Biochemist: The target is a HEAT repeat domain-containing protein from Chromobacterium vaccinii: MQFLPEENYSKEEAKVISKSDDKLLICKMLTSLSNIDDFEWTQSFLLTHIGDEDLDINRCAIYGLAGVARNFGKIDKMKFQQAVLDIPAKHAEELEGVIQDALDDFAIYTQHGRLG

The starting binder is: MKREEVIEILRKSRERMIKKADWYYDLVVNNGDELDDKELEMLSFFFKVFIKFFVRRKEALLKKLEEQ

Co-folded model of the target and the binder:
Amino acid sequence: MQFLPEENYSKEEAKVISKSDDKLLICKMLTSLSNIDDFEWTQSFLLTHIGDEDLDINRCAIYGLAGVARNFGKIDKMKFQQAVLDIPAKHAEELEGVIQDALDDFAIYTQHGRLG
Amino acid sequence: MKREEVIEILRKSRERMIKKADWYYDLVVNNGDELDDKELEMLSFFFKVFIKFFVRRKEALLKKLEEQ
Repeated sequence: MQFLPEENYSKEEAKVISKSDDKLLICKMLTSLSNIDDFEWTQSFLLTHIGDEDLDINRCAIYGLAGVARNFGKIDKMKFQQAVLDIPAKHAEELEGVIQDALDDFAIYTQHGRLG
Repeated sequence: MKREEVIEILRKSRERMIKKADWYYDLVVNNGDELDDKELEMLSFFFKVFIKFFVRRKEALLKKLEEQ
């Protein structure tokens, strides 16, 4: 299978890449996944990767969700915070900054008015 | 959220990202000869995509807000 160096991955490509042993490609995919024009699918896919065993996968999933907030103007902050609880305790200190950066992006990019 | 609150959030976020970028830079400079090609590609990815581009985005937005 040949991995593309592009920023745009299909849902099918993302599923295949996520099962590969190519960590760099997985991380490239996760950080660009918000280019897929399907908020619910993309957010759900990224959320399932926040609690991965691998620190680099944790980090890239979190940055991917920051991208969701930027590109879609919305994010489920409660689901994000719930998913962060699944992060291995040994990674928690190193990810504090990344988590705060994502929360900052959520606050900045999702300040739209609410539907009544 | 008020404009001043967004500016303060961005300033703190920029400080964290600059520290992380410095950390990645020092790791590559001080340990680059000890890393294999795969490790160097991963660190280069984090340095370029996460730290360098995110710092640029935050600085651009901060500059825009501070000028208004």

Structural biologist: All structures and binding changes here are computed predictions, not measurements.

Biochemist: Binder Lys20 forms a salt bridge with target Glu94, near Arg59, while binder Phe46 packs against Asp56, Arg59 and Cys60. Can a K20A, F46P mutant out-bind the starting template?

Structural biologist: No, it is predicted to fall far short, with no reliable placement. Proline probably disrupts the second helix, though the lost salt bridge may also matter.

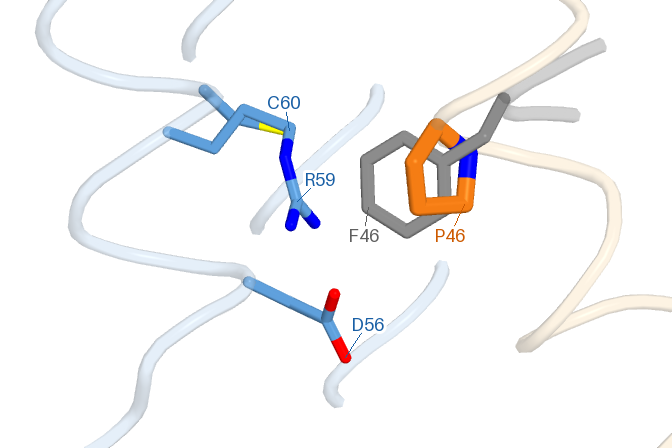
F46P beside target Asp56, Arg59 and Cys60, with the old side chain gray, the new one orange and target residues blue. Throughout, dashed lines are the polar contacts of just the one model drawn; only those that persist from model to model count as bonds in the text.

Biochemist: Evaluate K20L, F54I and R57I. Besides Lys20, these replace Phe54, against target Tyr63, and Arg57, near the like-charged target Arg70.

Structural biologist: The mutant probably matches the template. Leu20 grazes Tyr63, Ile54 keeps that contact, and Ile57 rests on Arg70. Relieved repulsion may offset the lost salt bridge.

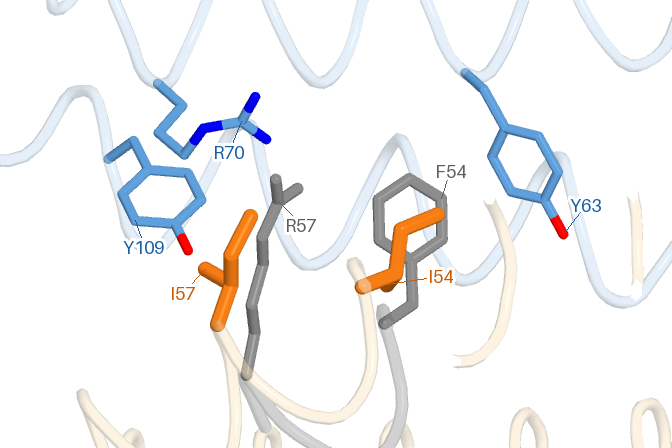
R57I and F54I with target Tyr63, Arg70 and Tyr109.

Biochemist: Is binding impaired by R16H, E41Y and K58M? Binder Arg16 touches target Gln100 and pairs with Asp101 and Asp104, Glu41 lies on Leu24, and Lys58 pairs with Asp105.

Structural biologist: Yes, severely in the prediction, which finds no dependable binding mode. Removing two positive partners of the target's aspartates is a plausible cause, but the substitutions can't be separated.

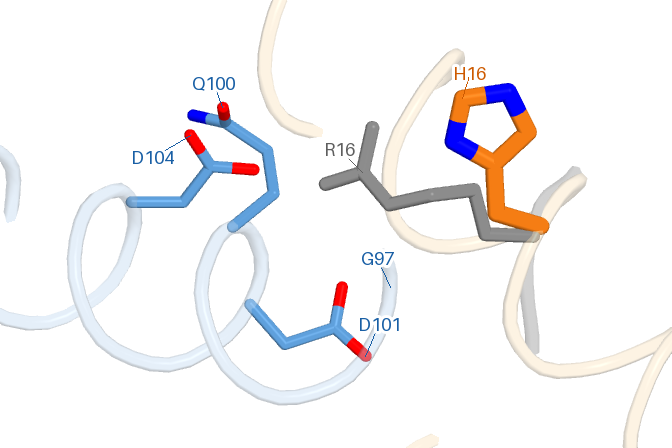
R16H overlaid on the template's pose, near target Gly97, Gln100, Asp101 and Asp104.

Biochemist: State whether F53L is favourable or unfavourable. Binder Phe53 has no consistent target contact.

Structural biologist: Favourable, with a large predicted gain, so this becomes the template. Leu53 has no consistent contact either. Elsewhere, binder Val6 reaches Gln111 and Leu115, and Lys20 pairs with Asp101, while Met1 leaves Ala107. The smaller side chain may let the helices settle differently.

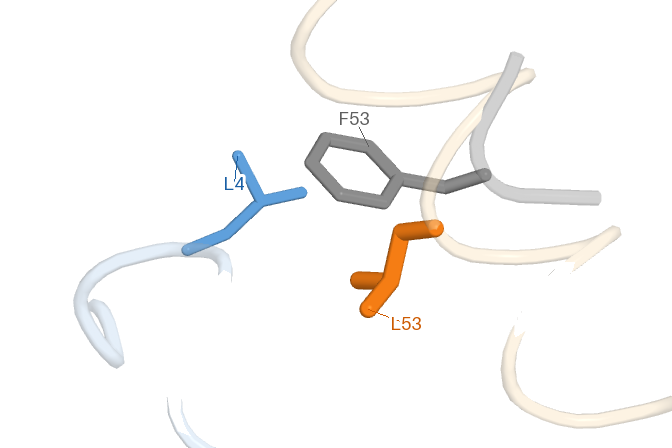
F53L with target Leu4.

Biochemist: Should I9M, F46L and K64M be avoided? Binder Ile9 sits on target Asp104 and Ile108, Phe46 covers Asp56, Arg59 and Cys60, and Lys64 has no stable contact.

Structural biologist: On this template, yes: predicted binding drops. Met9 touches Ala107 and Ile108, Met64 gains nothing, and Leu46 retains only Arg59. Reduced packing could contribute, though no substitution is isolated.

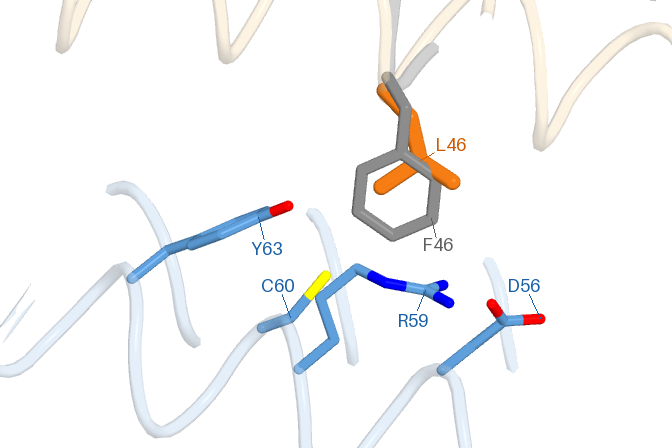
F46L with target Asp56, Arg59, Cys60 and Tyr63.

Biochemist: Can F46L with A60K out-bind the template? Phe46 has those same partners, and binder Ala60 has no steady ones.

Structural biologist: No, the model puts it far behind. Leu46 only brushes the phenylalanine's partners, and Lys60 finds none. Binder Val49 gains Thr31, but Val6 loses Gln111 and Leu65 loses Leu115, suggesting a looser fit there.

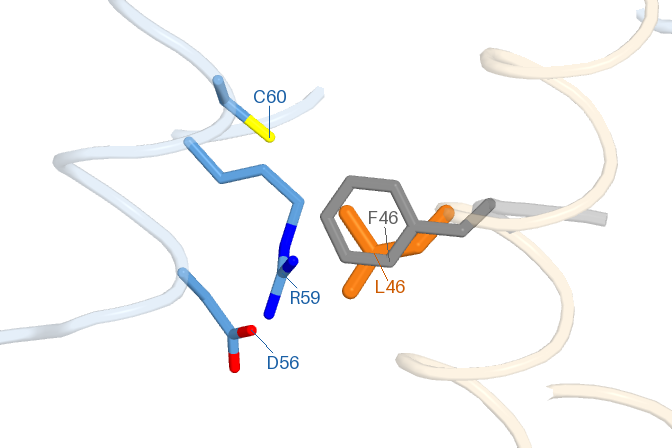
F46L with target Asp56, Arg59 and Cys60.

Biochemist: Evaluate A60K alone, replacing that unengaged alanine.

Structural biologist: It probably underperforms the template by a wide margin. Lys60 stays unengaged, while binder Val6 loses Gln111, Phe45 loses Thr31 and Met1 regains Ala107. The lysine suffices for a loss here, though the contacts don't clearly explain why.

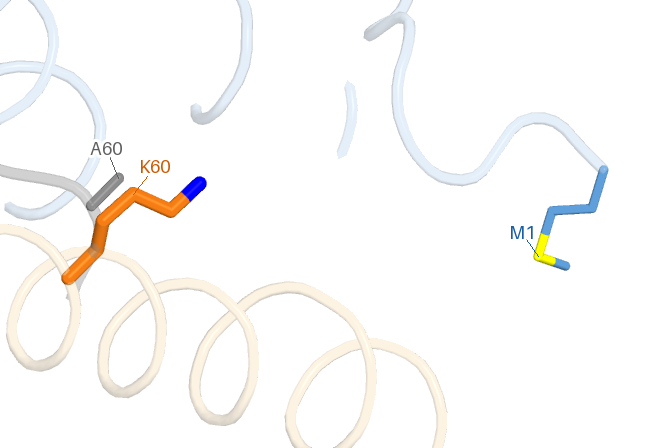
A60K with target Met1.

Biochemist: Is binding impaired by V6L, I9M and L62E? Binder Val6 touches target Gln111 and Leu115, Ile9 touches Asp104 and Ile108, and Leu62 has no regular partner.

Structural biologist: Not at all; predicted binding is enhanced, making this the template. Met9 keeps the isoleucine's partners, while Leu6 and Glu62 have none. The binder shifts: Met1 gains Ile108, Arg16 gains Gly97 and Phe46 gains Cys27, although Leu10 leaves Ile108, and Met17 and Lys20 leave Asp101. The repositioning may explain the gain, which belongs to the substitutions jointly.

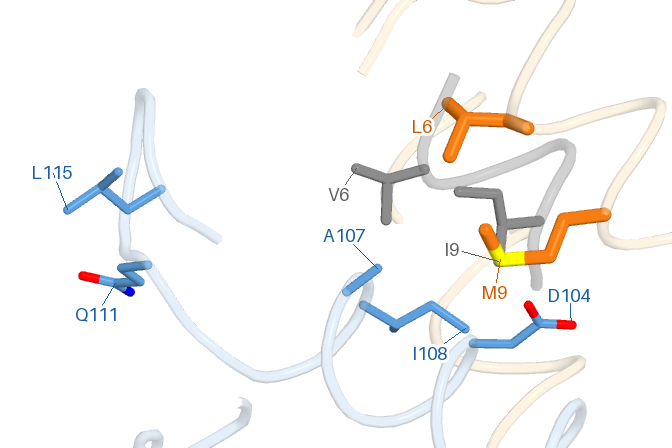
I9M and V6L with target Asp104, Ala107, Ile108, Gln111 and Leu115.

Biochemist: Are R16E, F46L and L61N favourable together? Binder Arg16 touches target Gly97 and Gln100 and bridges Asp101 and Asp104. Phe46 now spans Cys27, Asp56, Arg59 and Cys60, and Leu61 meets Ile108.

Structural biologist: Strongly unfavourable in the model, with no convincing complex. Glutamate would face two negative aspartates, and asparagine is a poor partner for hydrophobic Ile108; either could contribute.

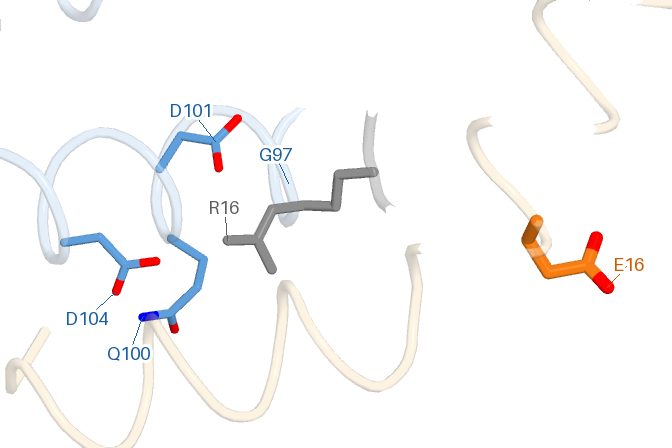
R16E overlaid on the template's pose, near target Gly97, Gln100, Asp101 and Asp104.

Biochemist: Should R16P and K52P be avoided? Arg16 holds those salt bridges, while binder Lys52 makes no lasting contact.

Structural biologist: Yes, predicted binding drops sharply and the placement becomes uncertain. Proline lacks a backbone hydrogen-bond donor, so both helices may distort, on top of losing the arginine's charge.

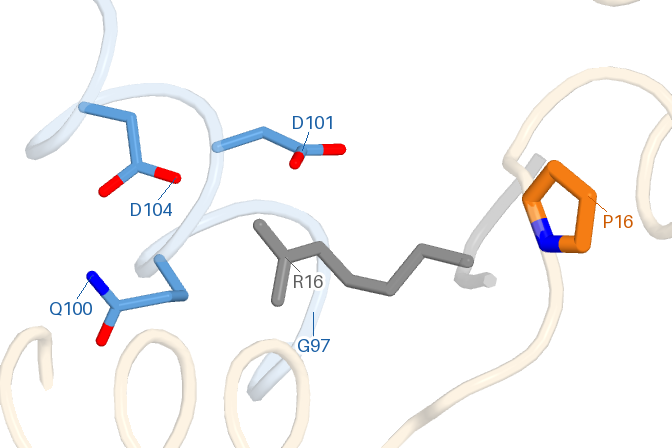
R16P overlaid on the template's pose, near target Gly97, Gln100, Asp101 and Asp104.

Biochemist: Can R16A alone, trimming the side chain that reaches Asp101 and Asp104, out-bind the template?

Structural biologist: No, it is expected to fall short. Ala16 loses the arginine's contacts, and binder Phe46, Val49 and Arg57 lose Cys27, Thr31 and Asp101, respectively. This isolates Arg16, whose reach and charge apparently steady the wider interface.

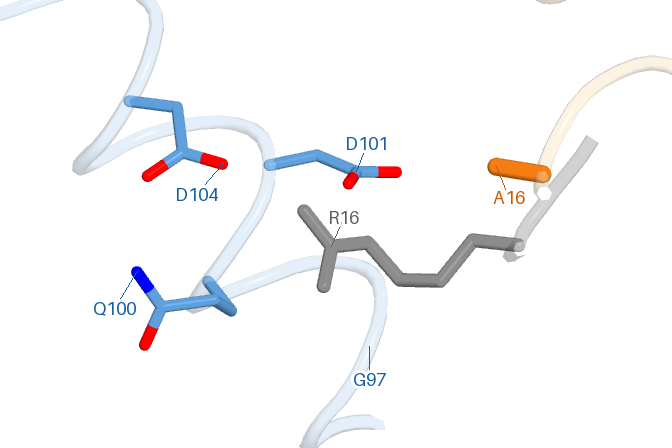
R16A with target Gly97, Gln100, Asp101 and Asp104.

Biochemist: Evaluate M9F, R16Y and R56D. Binder Met9 rests on target Asp104 and Ile108, and Arg16 bridges the aspartates. Arg56 lies against the like-charged Arg70 and makes a backbone hydrogen bond with Tyr109.

Structural biologist: The mutant probably underperforms the template badly. Phe9 keeps its partners, and Asp56 keeps the hydrogen bond while forming a salt bridge with Arg70. Tyr16 hydrogen-bonds to Asp101, but that likely cannot replace the arginine's salt bridges. Binder Lys52 also ends up near Arg70, adding possible repulsion.

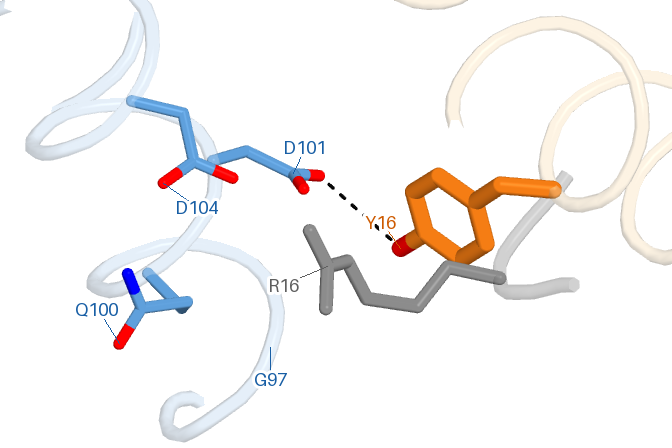
R16Y with target Gly97, Gln100, Asp101 and Asp104.

Biochemist: Is binding impaired by F46L and A60K on this template? Binder Phe46 covers target Cys27, Asp56, Arg59 and Cys60, and Ala60 now touches Tyr109.

Structural biologist: Not at all; the model shows it enhanced, and this becomes the template. Leu46 keeps only Arg59, but Lys60 packs against Ile108 and Tyr109. This pair fared far worse earlier. The intervening shift plausibly lets lysine lay its hydrocarbon stem on those residues, although its contribution isn't isolated.

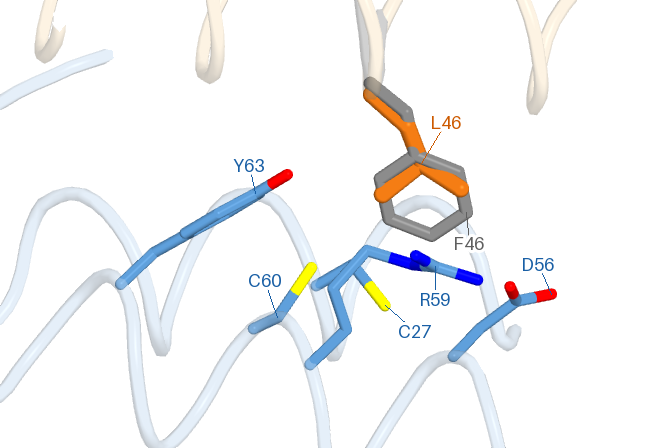
F46L with target Cys27, Asp56, Arg59, Cys60 and Tyr63.

Biochemist: State whether R11K, S44T and K64M are favourable or unfavourable. Of the binder residues replaced, only Lys64 steadily touches the target, at Ile108.

Structural biologist: Neither; the prediction looks neutral, so the template stays. Lys11 and Thr44 remain unengaged, and Met64 keeps Ile108, presumably packing much as the lysine's stem does.

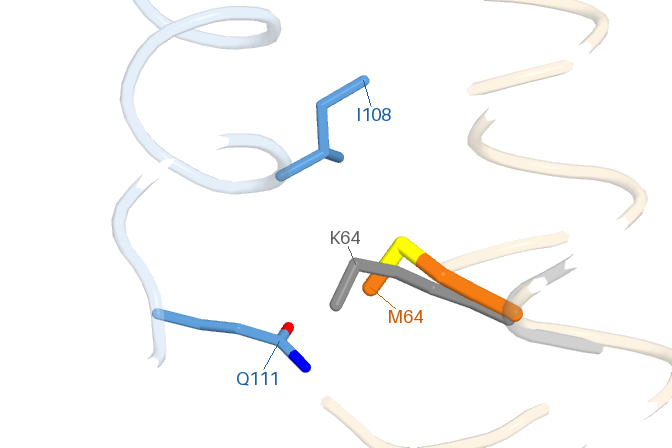
K64M with target Ile108 and Gln111.

Biochemist: Should K2T and K38A be avoided? Neither binder lysine, in the opening loop or the second helix, holds a target contact.

Structural biologist: Not necessarily; they are computed to be neutral, and the template stands. Thr2 and Ala38 also stay off the interface, which probably explains it.

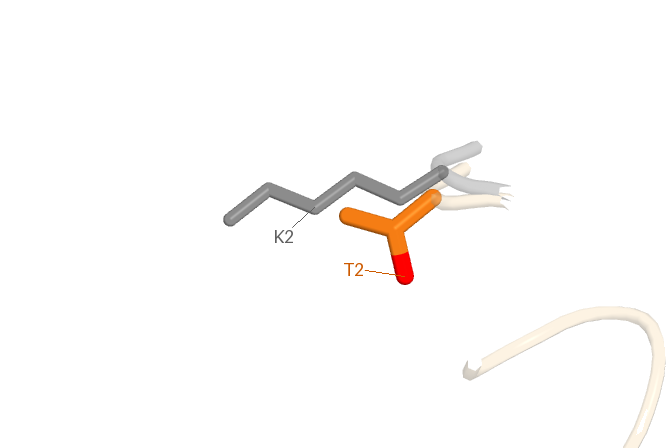
K2T, with no target residue close enough to draw.

Biochemist: Can I7E, K38A and K64M out-bind the template? Binder Ile7 and Lys38 have no steady partners, and Lys64 touches target Ile108.

Structural biologist: No, the prediction is a tie. Glu7 and Ala38 stay unengaged. Met64 adds Gln111 to Ile108, apparently too little to matter.

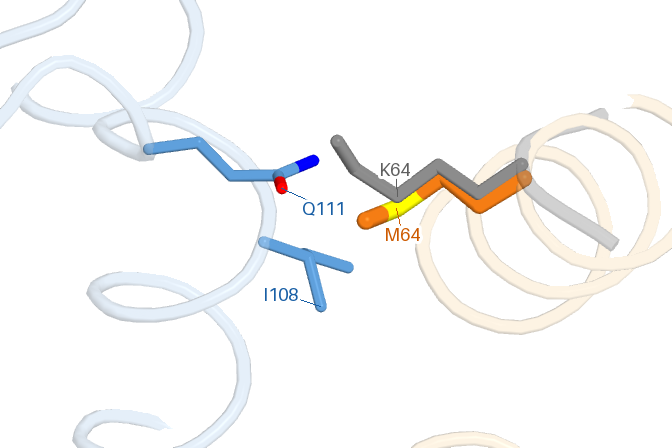
K64M with target Ile108 and Gln111.

Biochemist: Which design is best overall?

Structural biologist: The one carrying V6L, I9M, F46L, F53L, A60K and L62E, with a confidently modelled interface and far better predicted binding than the start: MKREELIEMLRKSRERMIKKADWYYDLVVNNGDELDDKELEMLSFLFKVFIKLFVRRKEKLEKKLEEQ

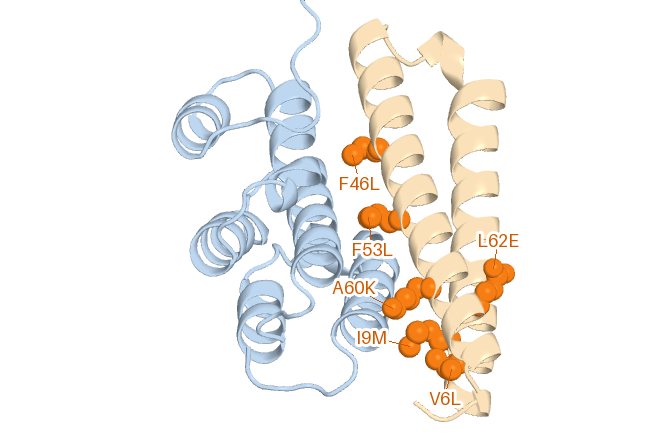
The final complex, with the target pale blue, the binder pale orange and side chains that differ from the start as orange spheres.

Biochemist: What does this target want from a binder?

Structural biologist: The predictions favor long, positive side chains facing its aspartates: binder Arg16 with Asp101 and Asp104, and Arg57 with Asp101 and Asp105. Arg16 has the clearest support, since every mutant replacing it fares worse.

They also favor hydrocarbon packing. Binder Met9, Leu61 and the stems of Lys60 and Lys64 surround target Ile108, with Lys60 reaching Tyr109. Binder Val49 and Leu53 meet Tyr63, and leucine at 53 is preferred to phenylalanine. Binder Glu41, Met42 and Phe45 cover the patch around Leu24, though their individual importance is untested.

The predictions argue against helical prolines and against short, neutral or acidic residues at 16. Lysine at 60 with leucine at 46 is favored only in the shifted arrangement, where the lysine has something to pack against.